# Fitting a minibinder to an NlpC/P60 domain

An arginine sits on a loop of the target, a bacterial NlpC/P60 domain-containing protein, with aromatic and acidic residues close by in the sequence. A 90-residue minibinder faces this site with its helices 1 and 3. Every structure and binding effect described here is a computed prediction, not a measurement.

Target sequence: MNKKITKIISLAENLIGTPYHYGASTSDQTIFDCSSFIQYIFKTGAEIELPRSAILQAGYEQGQEIDPSQPENFQPGDLLFMRGSQGHYRDEFFNDRPIDIGHVALFIGNDEIIHSAGGEKNKVIKESAKQFYKKINFVKRFII

Starting binder: GEVSKKELFKLFVDGHSLMYEAAGKGDKESLIKAMREVMKEYRKRFGKPPSKKVRELFKDDVDYVLNQVKKHYGSLDEDTRKELEEIINQ

Predicted starting complex, target first:
């Protein structure tokens, strides 16, 4: 596994339990939302600066798009995007495709994710990716 | 004036980031201040009023951020959308 991917996953695991708050920035590492969690671990683990929100991260010019319908091809370090409770639609960033994004999670291999989740979970949590595979509508790989 | 897809993405990244952080504070004044800064930065960067395409992009972003504020903090007053759109149209 790429050393940067190993470092990102290690950082993500060390952050399990960190509280969730919508709009939380990366500045103090004591609280995250879904996308600021991703910003922090990619900046710190791989020196990759990702944009602020999930839809901007998915639409970012860099990174390789991975077919979201084939979870067998996901690799550790992939970012899995989904609508969540409310999506944000910007087809001009997706080659005029109607892709609706409101949440992002880090795939860590072995059908598992780590993400900063709202709602009842309200924290950074590791859980099975399998429950999300039908909801994943976009996948990005920034580290090859 | 036509804005390329690459320029539009960069403009949207900066503007949406300001609006997203304002939405996280959950109040009308923060959103108004952020949108004024977005439009001020646009004029400074490009030296002209936003095109129809750019205005529609940020009107769609207003829809998004107001729904997020509603979800996480509750509805803002009814005039908030109108005031944000007026700033975009100036």

Each design is made from and compared with the current lead, the best binder so far, which is initially the starting sequence. All mutations are in the binder.

## Helix 1 and the far end of helix 3

Is a design with F to T at position 9, H to N at position 72 and Y to F at position 73 predicted to bind more or less avidly?

Result: Less avidly. In the current lead, binder F9 rests against target G59, Y60 and F93, binder H72 meets target Y22, and binder Y73 grazes target H21 and Y22. The mutant cannot be placed reliably. Threonine may be too small to replace the ring, but the mutations are not separated.

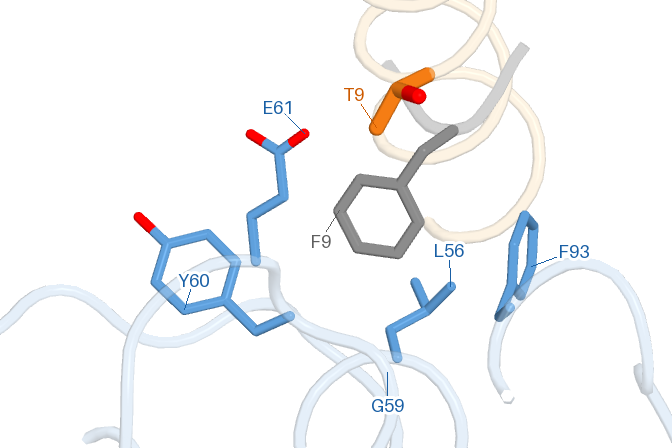
F to T at position 9, overlaid on the earlier pose, with the old side chain gray, the new one orange and target residues, including G59, Y60 and F93, blue. In every panel, a dashed line is a polar contact in that particular model; the discussion ignores those that don't recur across predictions.

If the binder carries S to N at position 17, does predicted binding get stronger?

Result: No, it weakens. Binder S17 lies against target R52. The larger asparagine may not fit there, though no dependable model shows where it goes.

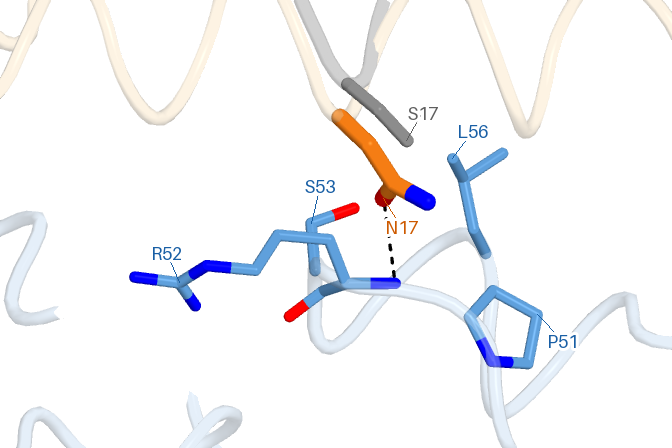
S to N at position 17, with target P51, R52, S53 and L56.

How does a design with L to N at position 8, F to I at position 12 and Y to F at position 73 compare in predicted affinity?

Result: It falls far short of the current lead. Binder F12 contacts target L56, R90 and F93, whereas binder L8 and Y73 hardly reach the target. The new arrangement is uncertain. Losing the ring could matter, as could asparagine's poor tendency to form helices.

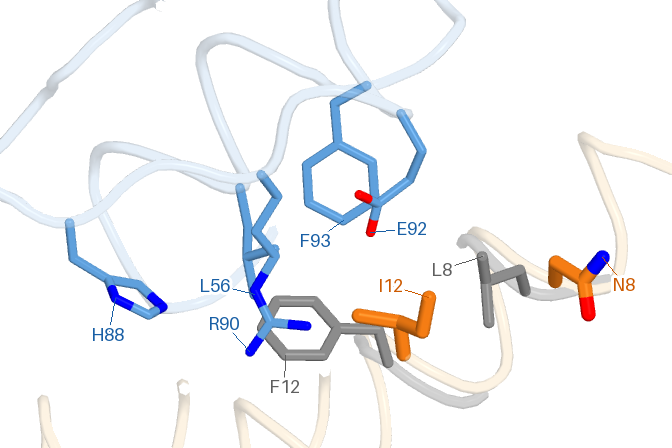
F to I at position 12 and L to N at position 8, with target L56, R90, E92 and F93.

With H to F at position 16, is the binder expected to hold more tightly or more loosely?

Result: Much more loosely. Binder H16 hydrogen-bonds to target S53 and leans on target L56. Phenylalanine cannot make that bond, which plausibly explains the loss, although its own placement is unresolved.

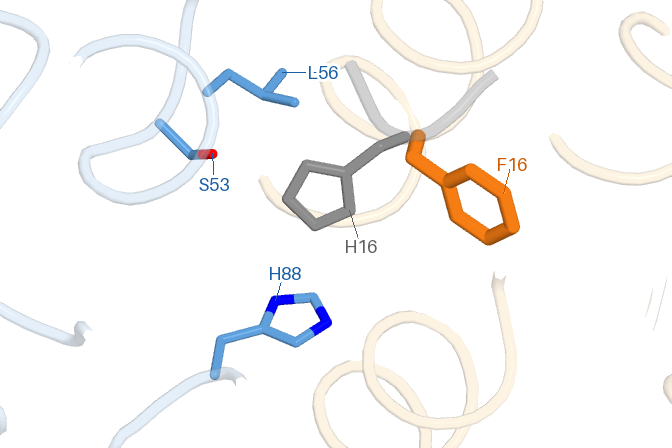
H to F at position 16, overlaid on the earlier pose, with target S53, L56 and H88.

## Around target R90 and E92

Is L to Y at position 57 predicted to strengthen or weaken binding?

Result: It is predicted to strengthen it greatly, and this design becomes the current lead. Binder L57, on helix 3, simply rests on target R90. Tyrosine keeps that contact, adds a backbone hydrogen bond with R90 and reaches target E92. Its longer, polar-tipped side chain seems suited to this charged surface. Elsewhere, binder K5, D61 and Y64 gain contacts with target F93, H88 and Q86, respectively, while binder Y20 loses its hydrogen bond to target D33.

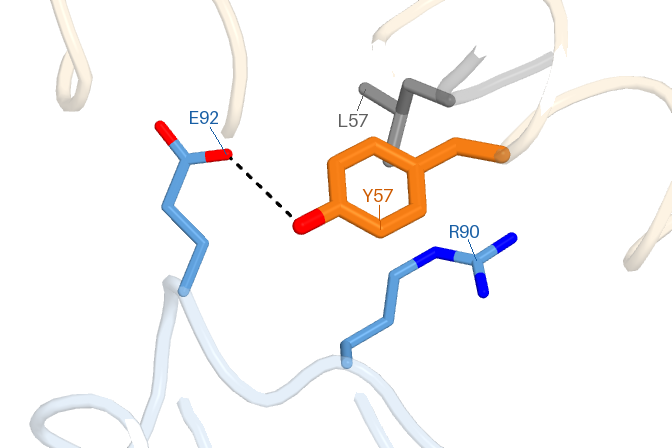
L to Y at position 57, with target R90 and E92.

Does K to E at position 5 make modelled binding more or less avid?

Result: Far less avid. Binder K5, on helix 1, hydrogen-bonds to the backbone of target E92 and touches target F93. No trustworthy pose emerges for the mutant, but a negative charge beside target E92 would probably be repelled.

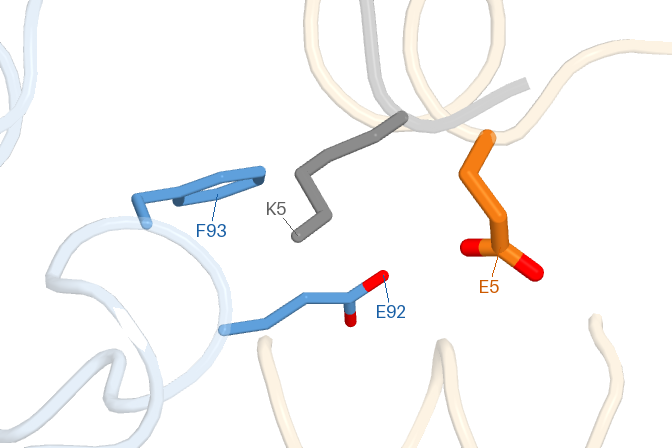
K to E at position 5, overlaid on the earlier pose, with target E92 and F93.

## The loops facing both helices

If the binder carries V to D at position 13, does predicted binding get stronger?

Result: Yes, and this design becomes the current lead. Binder V13 touches target P51. Aspartate does too, and also hydrogen-bonds to the backbone of target R52, which valine's side chain cannot do. That bond may outweigh the contacts lost between binder Y20 and target Y22, and between binder Y57 and target E92.

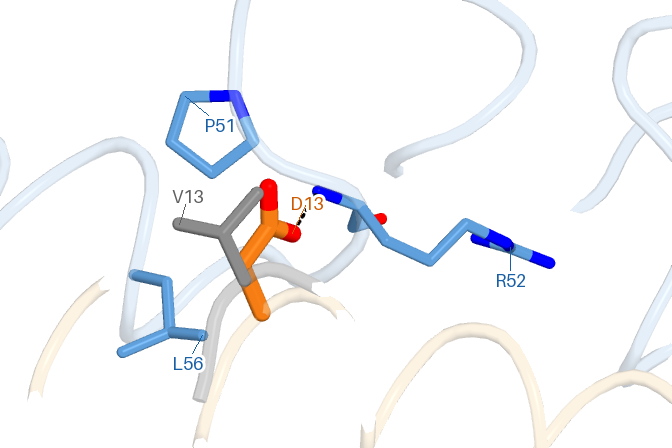
V to D at position 13, with target P51, R52 and L56.

How does H to N at position 72, on its own, affect predicted affinity?

Result: The design closely matches the current lead and is not kept. Binder H72 lies against target Y20 and Y22, and asparagine retains only the Y22 contact. The histidine ring therefore appears dispensable.

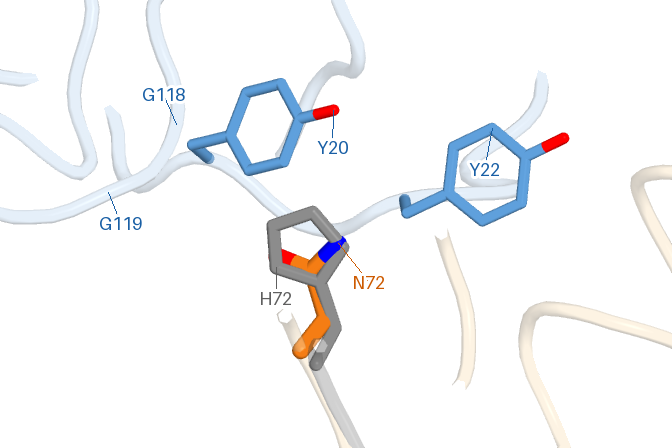
H to N at position 72, with target Y20 and Y22.

With D to A at position 60, is binding expected to be tighter or looser?

Result: Neither; it stays about the same, and aspartate remains. Binder D60 contacts target H88 and hydrogen-bonds to the backbone of target Y89. Alanine merely touches Y89, but binder Y20 gains a hydrogen bond to target H88, which may compensate.

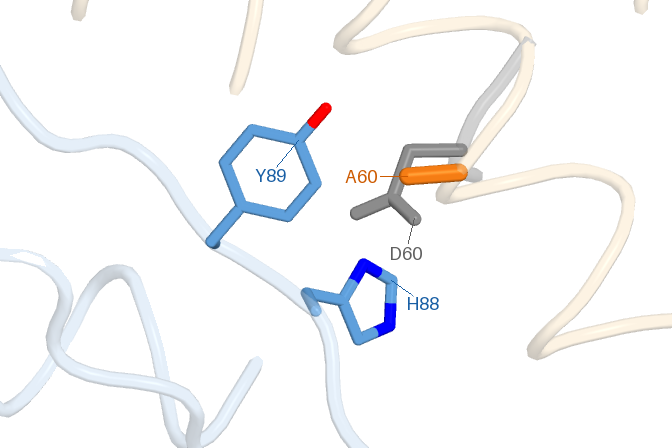
D to A at position 60, with target H88 and Y89.

## The nonpolar patch around target L56 and F93

Is F to W at position 9 predicted to strengthen or weaken binding?

Result: It is predicted to weaken it. Binder F9 now nestles among target P51, L56, G59, Y60 and F93. Tryptophan loses touch with L56 and G59, and the salt bridge from binder K6 to target E61 disappears. The larger ring apparently fits the patch less well.

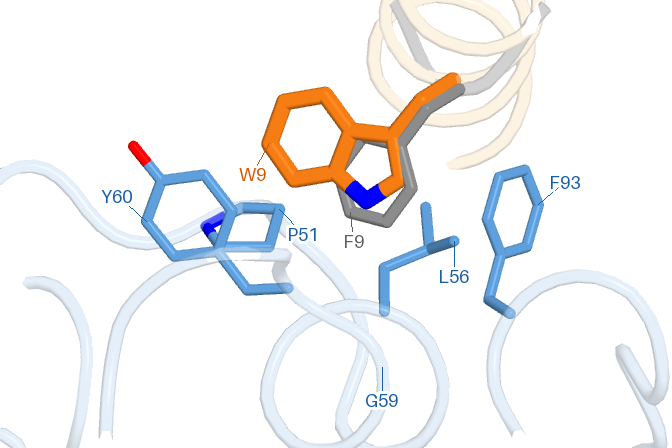
F to W at position 9, with target P51, L56, G59, Y60 and F93.

Is a design with F to M at position 9, D to I at position 13 and Y to I at position 57 predicted to bind more or less avidly?

Result: Far less avidly. Binder M9 meets target E92 and F93, leaving most of the phenylalanine's patch. Binder I13 touches target L56 but gives up the P51 contact and R52 backbone bond. Binder I57 only skims target R90 and E92, without tyrosine's hydrogen bonds to the backbone of target D91 and E92. Binder K5, K6 and H16 also lose contacts, while binder Y20 gains some. Any of the mutations could contribute.

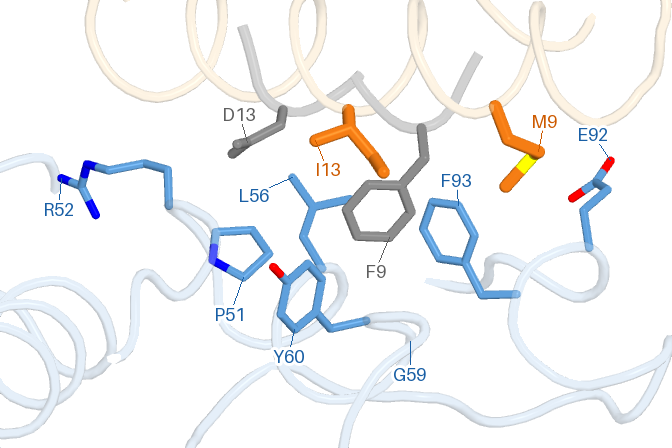
F to M at position 9 and D to I at position 13, with target P51, R52, L56, E92 and F93.

## Around target S85, Q86 and Y22

If the binder carries K to L at position 71, does computed binding get stronger?

Result: No, it stays about the same, and lysine remains. Binder K71 hydrogen-bonds to target S85, which leucine scarcely reaches. Binder Q68 picks up a hydrogen bond to that serine, perhaps replacing the lost one.

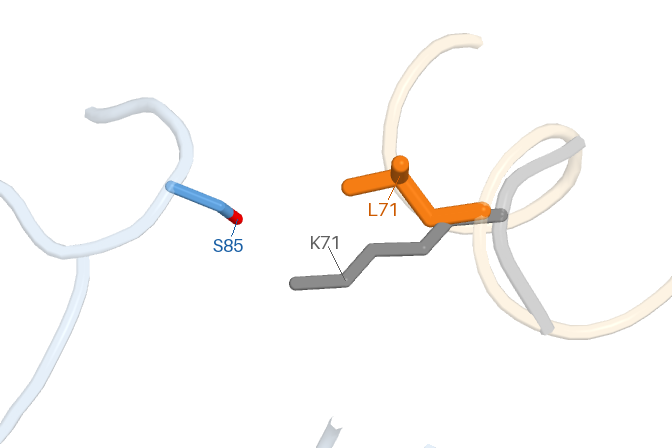
K to L at position 71, with target S85.

How does a design with E to Y at position 21, N to Y at position 67 and Q to R at position 68 compare in predicted affinity?

Result: It falls far short. In the current lead, binder E21 brushes target G23, binder N67 hydrogen-bonds to target Q86, and binder Q68 rests on target Y22. All the replacements are bulkier and might crowd these loops, but without a reliable structure the cause stays open.

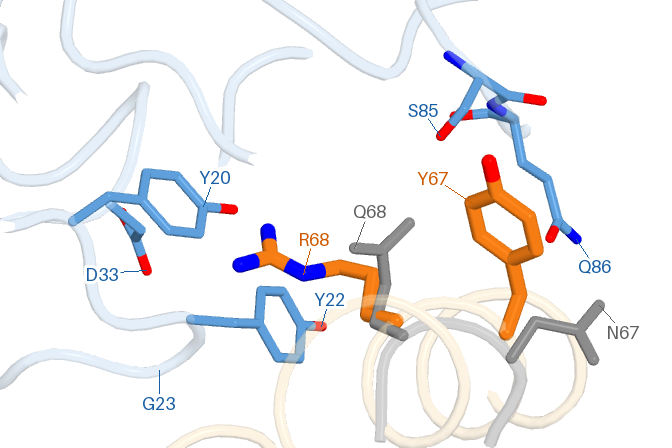
Q to R at position 68 and N to Y at position 67, overlaid on the earlier pose, with target Y22, S85 and Q86.

With F to L at position 12, Y to A at position 64 and H to N at position 72, is binding expected to be tighter or looser?

Result: Tighter, and all three mutations enter the current lead. Binder L12 keeps the contact with target F93 but releases target L56 and R90. Binder Y64 lies along target Y22 and Q86 to H88 and hydrogen-bonds to the backbone of target G102, whereas alanine makes only glancing contact. Binder N72 hardly reaches the target either.

Elsewhere, binder H16 gains contact with target R52, binder Y20 regains target Y22, and binder Y57 recovers its backbone hydrogen bond with target R90, though binder H16, Y57 and D60 lose other hydrogen bonds. Smaller side chains may let the helices settle differently, but the contacts neither clearly explain the gain nor single out a mutation.

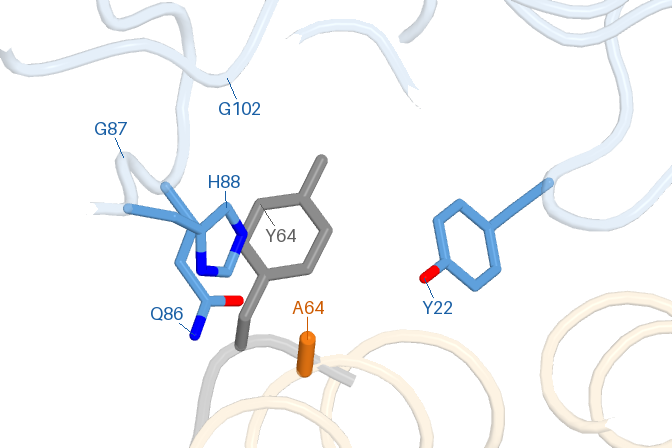
Y to A at position 64, with target Y22, Q86, G87, H88 and G102.

## Across the site, from target R52 to R90

Are F to Q at position 9, D to I at position 13 and Y to R at position 57 together predicted to strengthen or weaken binding?

Result: They are predicted to weaken it sharply. The mutations remove binder F9 from the nonpolar patch, binder D13 from the target R52 backbone, and binder Y57 from target R90 and E92. The new contacts cannot be modelled with confidence. Polar glutamine may suit the patch poorly, and arginine may be repelled by target R90.

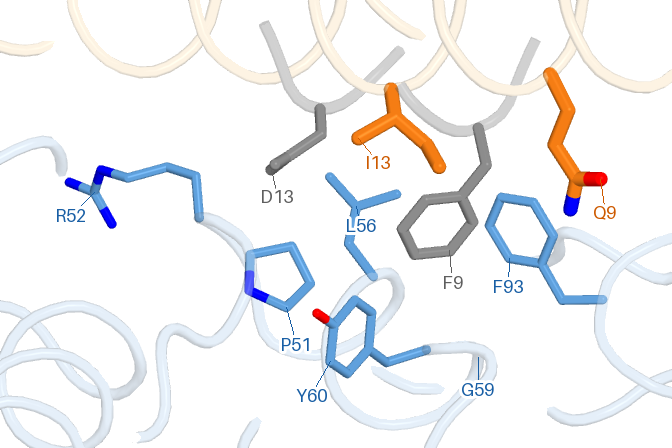
F to Q at position 9 and D to I at position 13, with target P51, R52, L56, Y60 and F93.

Do L to D at position 12, Y to N at position 20 and N to L at position 67 make modelled binding more or less avid?

Result: Far less avid. In the current lead, binder L12 touches target F93, binder Y20 spans target Y22, R52 and S53, and binder N67 hydrogen-bonds to target Q86. The mutant's position is uncertain. A charge beside target F93, the missing tyrosine ring and the missing amide could each contribute.

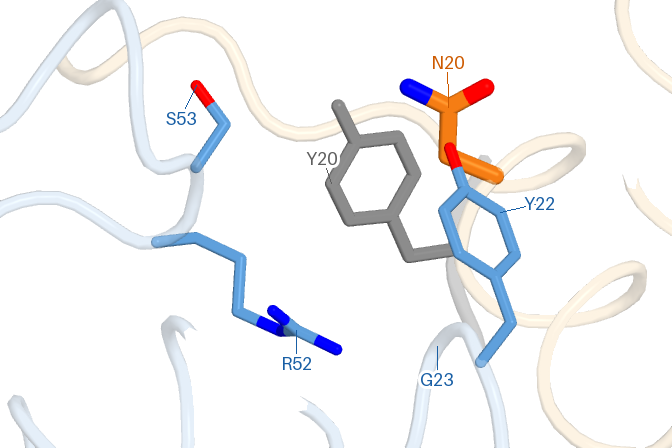
Y to N at position 20, with target Y22, G23, R52 and S53.

If the binder carries D to V at position 60, does predicted binding get stronger?

Result: No, it weakens greatly. Binder D60 now hydrogen-bonds to target H88 and forms a salt bridge with target R90, while valine only grazes target H88 and Y89. Hydrogen bonds from binder Y57 to target R90 and from binder D63 to target Q86 also vanish. Alanine is tolerated in an earlier lead that lacks this salt bridge, so either the aspartate matters more now or valine's branched shape is the problem.

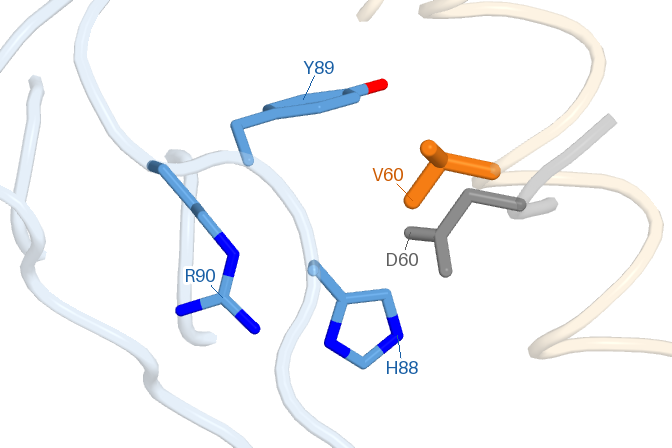
D to V at position 60, with target H88, Y89 and R90.

## The whole interface

The best design carries F to L at position 12, V to D at position 13, L to Y at position 57, Y to A at position 64 and H to N at position 72. It is predicted to bind far better than the starting binder, with a confidently modelled interface.

Final binder: GEVSKKELFKLLDDGHSLMYEAAGKGDKESLIKAMREVMKEYRKRFGKPPSKKVREYFKDDVDAVLNQVKKNYGSLDEDTRKELEEIINQ

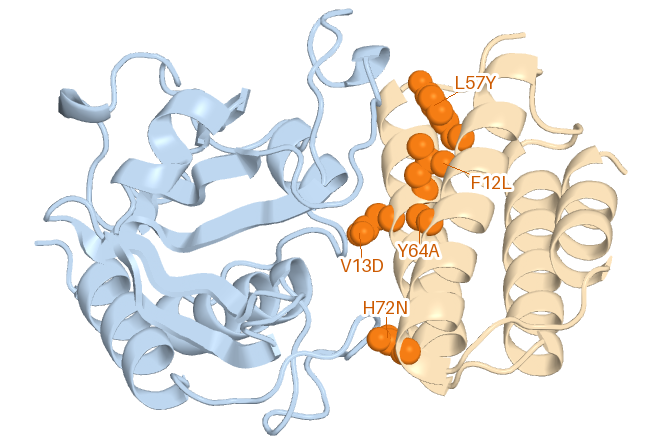
The final complex, with the target pale blue, the binder pale orange and side chains that differ from the start as orange spheres.

On binder helix 1, the predictions favor phenylalanine at position 9 for the nonpolar patch, lysine at 5 beside target E92, and hydrogen-bonding side chains at 13 and 16: aspartate for the target R52 backbone and histidine for target S53. They also favor a small residue at 17. A nonpolar residue at 12 and tyrosine at 20 look useful, though only combined mutations probe them.

On helix 3, they favor tyrosine at 57 and, in the final setting, aspartate at 60, both engaging target R90. Positions 71 and 72 tolerate the substitutions tried, and 64 can be small alongside the changes at 12 and 72. The predictions argue against a negative charge at 5, extra bulk at 9 or 17, a purely nonpolar ring at 16 and valine at 60.